# Substitutions in a minibinder against UPF0147 protein ENO35_04000

The target is the archaeal UPF0147 protein ENO35_04000.

Target sequence: MSKAEEELRAVIEVFDDLIGDQSIPRNLRKVITETKEKLMSKKDSLDLRIASAIFALEDLVNDPSLPIHARSSIFTIIGKLESISSSLS

Starting binder: MWYEEILKKALEYIKHAKENREAYEEALKLGREYAKRAEEGLRGKRLDEVPSAEEFVKLWRELKKAIRENGDEELYEEYRKAFKRVHKLYEAQ

In silico complex, binder last:
């Protein structure tokens, strides 16, 4: 299994943890779910899907209703996604 | 291509944007010009006049790296807003 596949699997696990976190407002959990679905959809190249996910996640961390612990998890996801994207070039 | 030349100039101004107000203003102007022209090309379906989606993502990644290295978070957010709009148009293709 490639390093990129391992990192992507780890990202998906963090998405799943956040989706199940009831301290996160429902409307934001819906955004997290939609972002995960886009990332997994295979409709576009992985580069494009990662860029779309990062844009959405950056909007999410700017939302004042997001709990601080969730913000930390989302920054971790962004960093991992950027690492994966960089390895694809 | 016009976008490669605009982005090369933007990268040079970005290097100085945190400590030089004129460089910041020029970098901001070029980022907005790139986004405006890309939006016009995508909306007008002139796809041979704009970067491919894959090329756009690579160029955006290079810009993000440059802005972060120079530490100007205000410039980063302005570029991100503009490039997010362009990205949505690529998704709509």
């Amino acid at each position: 299994m490639s390093k990129a596949e391992e990192e992507l699997r780890a990202v998906i696990e963090v998405f799943d943890d956040l989706i199940g976190d009831q301290s996160i407002p429902r409307n934001l959990r819906k955004v997290i779910t939609e972002t995960k679905e886009k990332l997994m959809s295979k409709k576009d190249s992985l580069d494009l899907r990662i860029a779309s996910a990062i844009f959405a996640l950056e909007d999410l961390v700017n939302d004042p209703s997001l709990p601080i612990h969730a913000r930390s998890s989302i920054f971790t996801i962004i960093g991992k996604l950027e690492s994966i994207s960089s390895s694809l070039s | 291509m016009w976008y490669e030349e605009i982005l090369k100039k933007a990268l040079e101004y970005i290097k100085h944007a945190k400590e030089n107000r004129e460089a910041y203003e020029e970098a901001l102007k070029l980022g907005r010009e790139y986004a405006k022209r890309a939006e016009e090309g995508l909306r007008g379906k002139r796809l041979d006049e704009v970067p491919s989606a894959e090329e756009f993502v690579k160029l955006w990644r290079e810009l993000k790296k440059a802005i972060r290295e120079n530490g100007d978070e205000e410039l980063y957010e302005e570029y991100r807003k503009a490039f997010k709009r362009v990205h949505k148009l690529y998704e709509a293709q």

Every structure and binding outcome here comes from computation rather than experiment.

## Tyr76His and Lys84His

What do Tyr76His and Lys84His do to the starting binder, the first working design?

Prediction: They are expected to hurt badly. Binder Tyr76 hydrogen-bonds to target Glu58, while Lys84 lies against target Phe55 and forms a salt bridge with Asp59. Histidine, shorter and mostly neutral, may fill neither role, but the mutant cannot be placed reliably on the target.

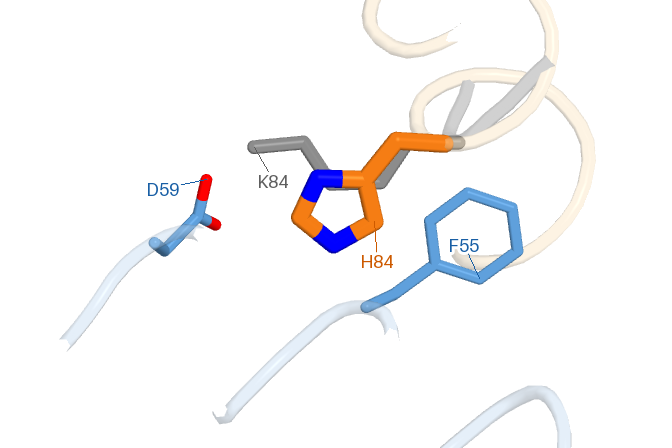
Lys84His, with the old side chain gray, the new one orange, and target Phe55 and Asp59 blue. These views use one predicted model apiece and draw its polar contacts as dashes; only those that persist from model to model count as bonds in the text.

## Arg61Met and Glu91Asp

How does Arg61Met with Glu91Asp fare?

Prediction: This mutant greatly underperforms in silico. Met61 rests on target Ala51, giving up arginine's hydrogen bond to target Ser85, and the shorter Asp91 loses a hydrogen bond to target Ser52. Either loss could matter.

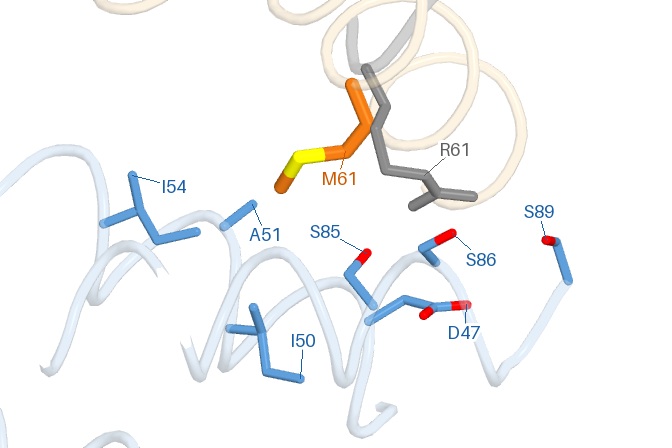
Arg61Met near target Asp47, Ala51 and Ser85.

## Lys81Glu and His87Phe

What follows from combining Lys81Glu and His87Phe?

Prediction: The pair is predicted to improve binding, and both enter the working design. Phe87 covers the same target residues as histidine (Leu48, Ala51, Ser52 and Phe55), and its nonpolar ring plausibly suits this largely hydrophobic patch better. Lys81 has no stable contact, whereas Glu81 puts a like charge near target Asp59, an unlikely source of gain.

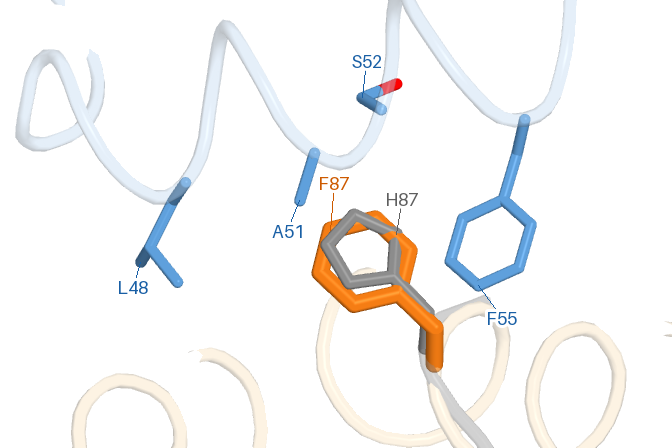
His87Phe with target Leu48, Ala51, Ser52 and Phe55.

## Phe83Leu

Does Phe83Leu change binding?

Prediction: The mutant is expected to be a much weaker binder. Both side chains only graze target Phe55, but binder Ala53, Trp60 and Arg61 lose their packing against the target. The ring may support the binding face indirectly.

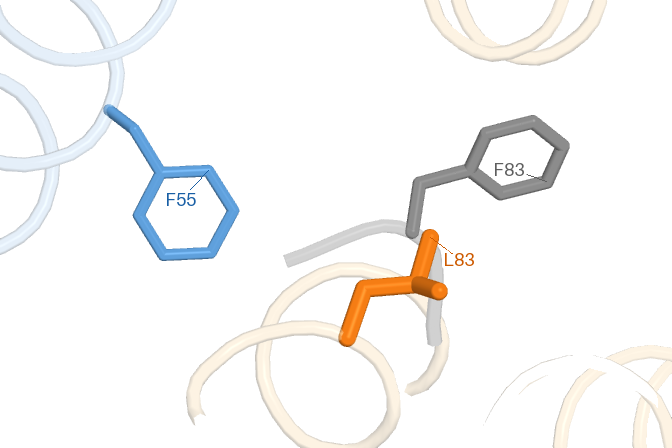
Phe83Leu beside target Phe55.

## Trp60Arg and Phe87Leu

What happens with Trp60Arg and Phe87Leu?

Prediction: Computed binding is about the same, so neither is kept. Arg60 retains tryptophan's contact with target Phe55 and adds a salt bridge to target Glu82, while the smaller Leu87 loses target Leu48. These changes and several shifts in neighbouring contacts may cancel.

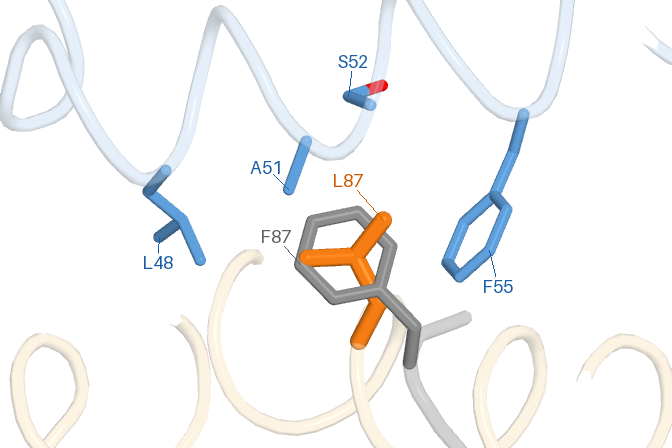
Phe87Leu with target Leu48, Ala51, Ser52 and Phe55.

## Arg80Lys

How does Arg80Lys compare with the working design?

Prediction: It underperforms in silico. Binder Arg80 forms salt bridges with target Glu58 and Asp59, lies against Phe55 and Glu58, and hydrogen-bonds to the Phe55 backbone. Lysine retains only the Phe55 packing, suggesting that arginine's broad, branched tip matters beyond its charge.

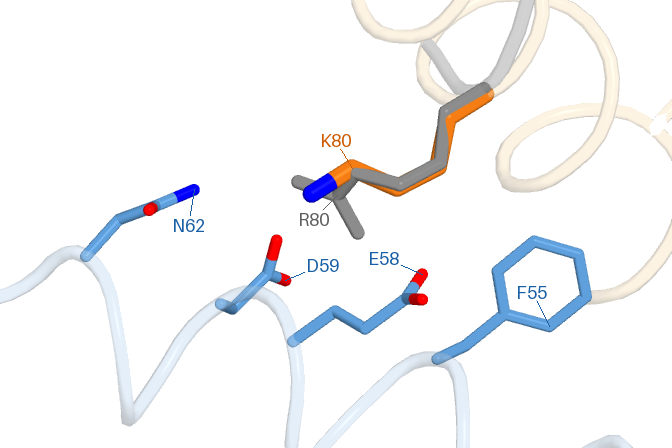
Arg80Lys near target Phe55, Glu58 and Asp59.

## Arg68Lys

What does the same exchange do as Arg68Lys?

Prediction: Modelled binding is essentially unchanged, and Arg68 stays. Both side chains pair with target Glu58 and Glu82, so a positive charge within reach seems sufficient here.

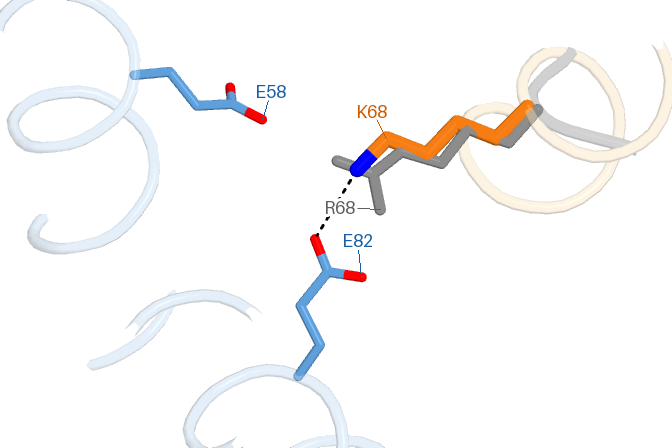
Arg68Lys with target Glu58 and Glu82.

## Phe83Asp

What is the effect of Phe83Asp?

Prediction: It is predicted to impair binding severely. Phe83 only brushes target Phe55, yet with aspartate no trustworthy bound arrangement emerges. A small, charged side chain may disrupt the binder's own packing.

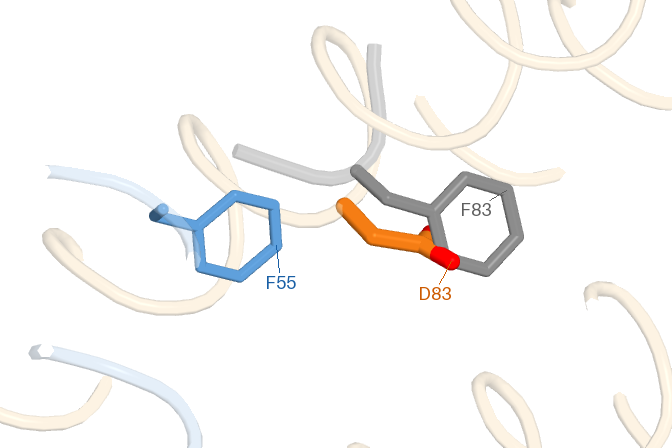
Phe83Asp, laid onto the earlier design's pose, beside target Phe55.

## Lys64His

How does the binder respond to Lys64His?

Prediction: Much weaker binding is expected. Lys64 forms a salt bridge with target Glu82, whereas histidine finds no lasting partner, probably lacking both reach and charge. A new contact between binder Trp60 and target Ala51 does not compensate.

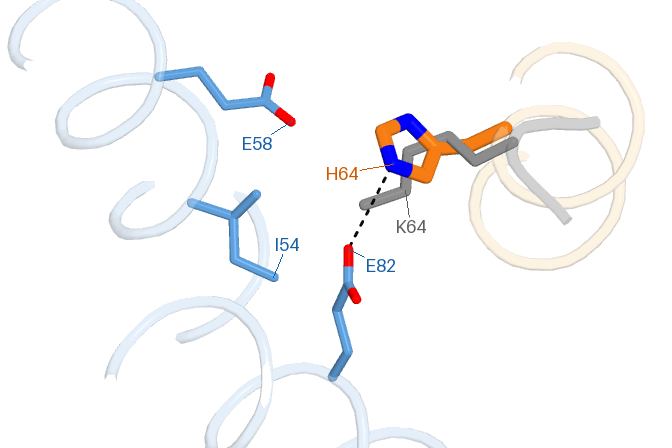
Lys64His near target Ile54, Glu58 and Glu82.

## Arg61Tyr and Arg80Ala

Where do Arg61Tyr and Arg80Ala leave the binder?

Prediction: It underperforms by a wide margin in silico. Tyr61 loses arginine's salt bridge to target Asp47 and hydrogen bonds to target Ser85 and Ser89. Ala80 scarcely reaches target Phe55 and gives up both salt bridges. The two effects cannot be separated here.

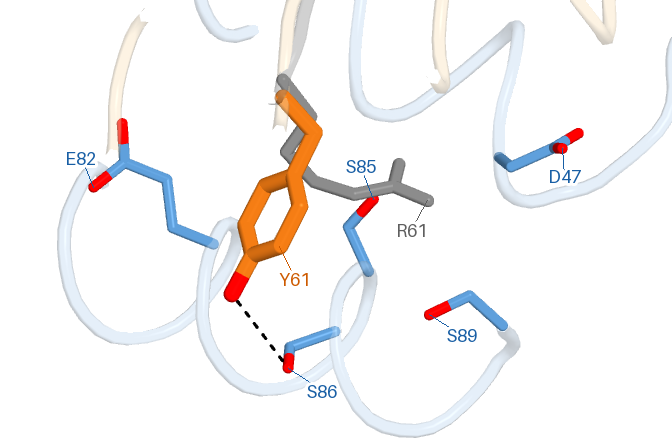
Arg61Tyr near target Asp47, Ser85 and Ser89.

## Ala53Tyr

Does Ala53Tyr help or hurt?

Prediction: It is expected to hurt. Tyrosine keeps alanine's contact with target Leu48 and adds target Asp44. Other contacts form too, but binder Arg80 loses its salt bridge to target Glu58, and binder Arg61 and Phe87 lose some packing. The extra bulk may shift the interface.

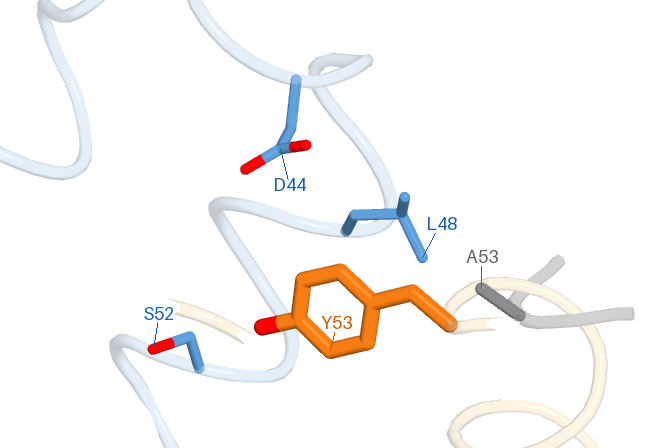
Ala53Tyr with target Asp44, Leu48 and Ser52.

## Tyr76Met and Phe87Arg

What comes of pairing Tyr76Met with Phe87Arg?

Prediction: Together they are predicted to impair binding greatly. The mutant's placement is too uncertain to assign contacts. Methionine lacks tyrosine's hydroxyl for bonding to target Glu58, and arginine would bring charge to the hydrophobic patch around target Leu48 and Phe55. Either could be responsible.

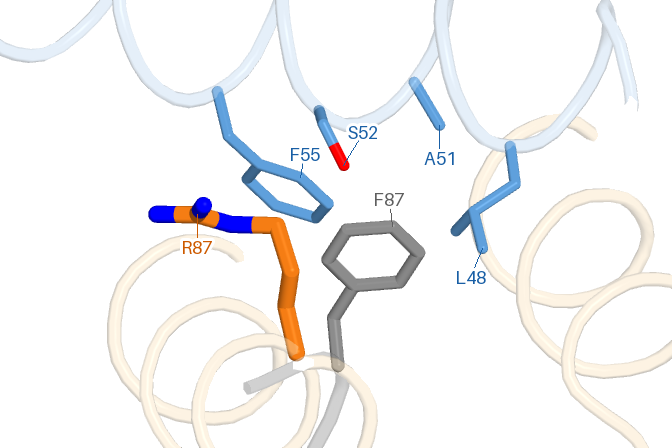
Phe87Arg with target Leu48, Ala51, Ser52 and Phe55.

## Phe87Tyr

What does adding a hydroxyl through Phe87Tyr do?

Prediction: A far weaker binder is expected. The ring still meets target Leu48, Ser52 and Phe55 but loses Ala51, and binder Arg61 loses its salt bridge to target Asp47. The patch may accommodate a polar tip poorly.

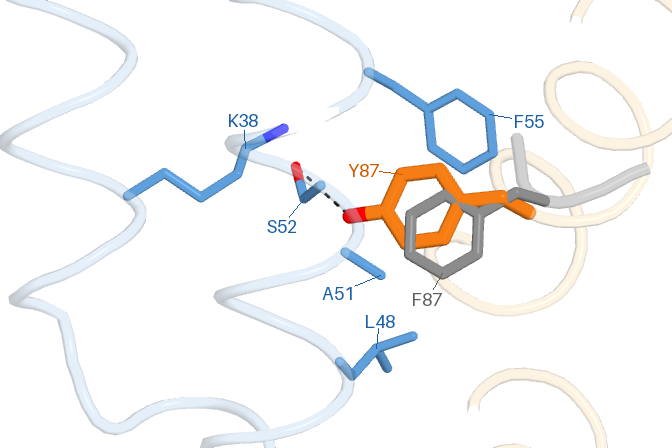
Phe87Tyr with target Lys38, Leu48, Ala51, Ser52 and Phe55.

## Arg80Ser

How does Arg80Ser fare?

Prediction: This substitution is predicted to impair binding. Serine only skims target Phe55 and Glu58, without arginine's salt bridges or backbone hydrogen bond. Short and uncharged, it appears unable to replace that network.

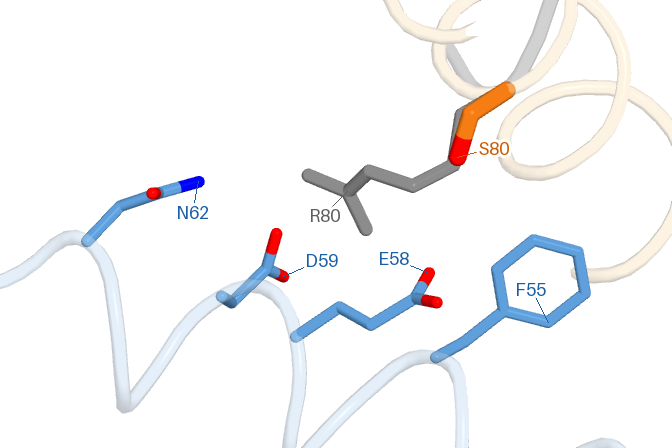
Arg80Ser near target Phe55, Glu58 and Asp59.

## Arg32Glu and Glu81Lys

What happens when Arg32Glu accompanies the reversal Glu81Lys?

Prediction: The mutant roughly ties in silico and is not kept. Neither residue at binder position 32 steadily contacts the target, and Lys81 removes the like charge near target Asp59. This points to His87Phe as the source of the earlier gain, though Arg32Glu clouds the comparison.

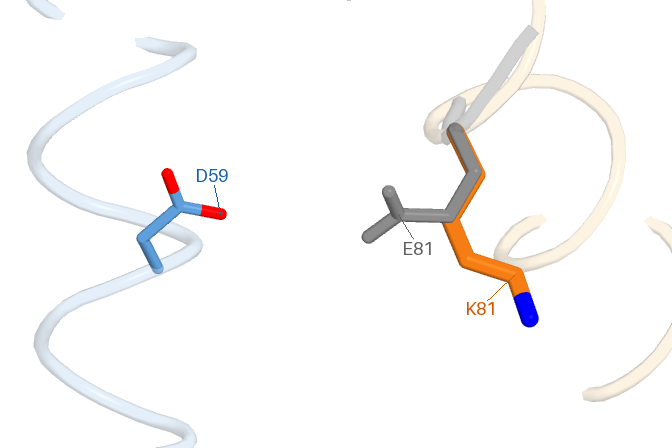
Glu81Lys near target Asp59.

## Arg61Leu

What does Arg61Leu do?

Prediction: It is expected to give a weaker binder. Leucine makes only glancing contact with target Ser85. Being nonpolar, it cannot reproduce arginine's bonds to target Asp47, Ser85 and Ser89, which probably explains the decline.

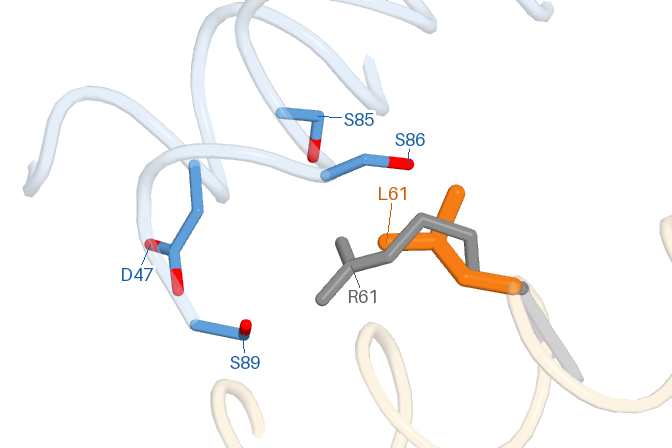
Arg61Leu near target Asp47, Ser85 and Ser89.

## Gly31Ala

How does Gly31Ala compare?

Prediction: It outperforms the working design in silico and is carried forward. Neither residue has a stable target contact, so contacts do not explain this. Alanine favors helices more than glycine does and may steady the binder's second helix.

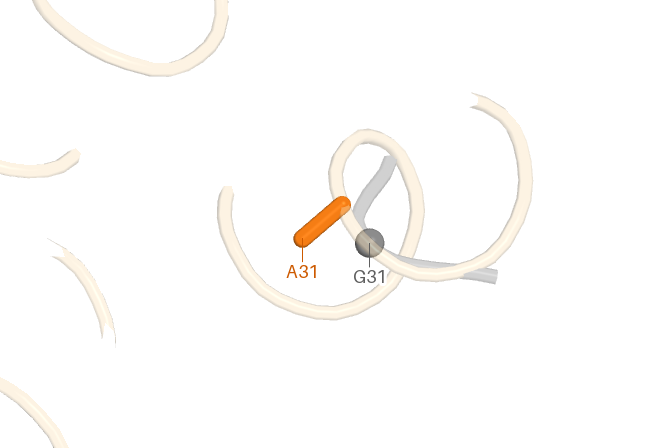
Gly31Ala, with the old binder laid onto the new pose and no target residue close enough to draw.

## Glu55Asp and Asn70Gln

Do Glu55Asp and Asn70Gln make a difference?

Prediction: Little change in binding is expected, and neither is kept. Both positions, on the binder's third helix, lack steady target contacts before and after. Binder Lys65 gains a hydrogen bond to target Ser86 without evident benefit.

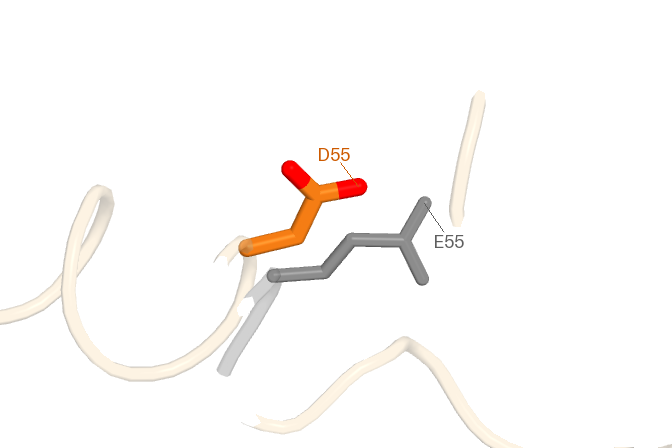
Glu55Asp, with no target residue close enough to draw.

## The final design: Gly31Ala, Lys81Glu and His87Phe

The best design carries these three substitutions and far outperforms the starting binder in silico, with a confidently modelled interface.

Final binder: MWYEEILKKALEYIKHAKENREAYEEALKLAREYAKRAEEGLRGKRLDEVPSAEEFVKLWRELKKAIRENGDEELYEEYREAFKRVFKLYEAQ

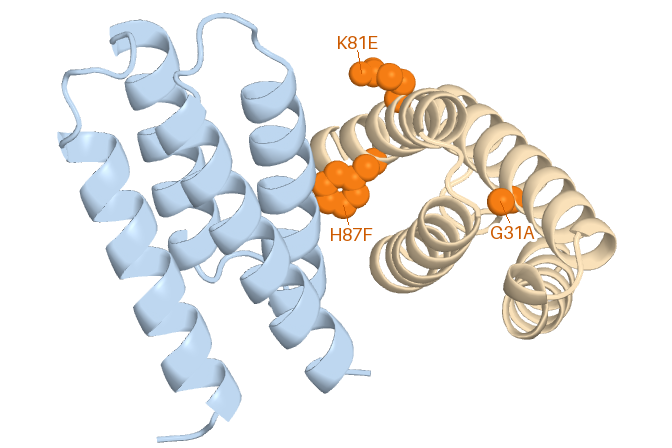
The final complex, with the target pale blue, the binder pale orange and the substituted side chains as orange spheres.

## What this target wants from a binder

The predictions favor a hydrophobic centre bordered by positive charges, presented by the binder's third and fourth helices. Binder Ala53, Val57, Trp60 and Phe87 cover target Leu48, Ala51 and Phe55. Position 87 suits phenylalanine, with leucine tolerated alongside Trp60Arg, and position 53 does better with alanine than with bulky tyrosine.

Around that centre, they favor arginine at binder position 80 for target Glu58 and Asp59, arginine at 61 for target Asp47 and Ser85, and lysine at 64 for target Glu82. Either arginine or lysine serves at 68. Binder Tyr76, Lys84 and Glu91 seem worth keeping, although each is changed only in double mutants.

Positions with little or no target contact also count: the predictions favor phenylalanine at binder position 83 and alanine at 31. They disfavor polar groups at 87, leucine or aspartate at 83, and loss of the positive charge at 61, 64 or 80.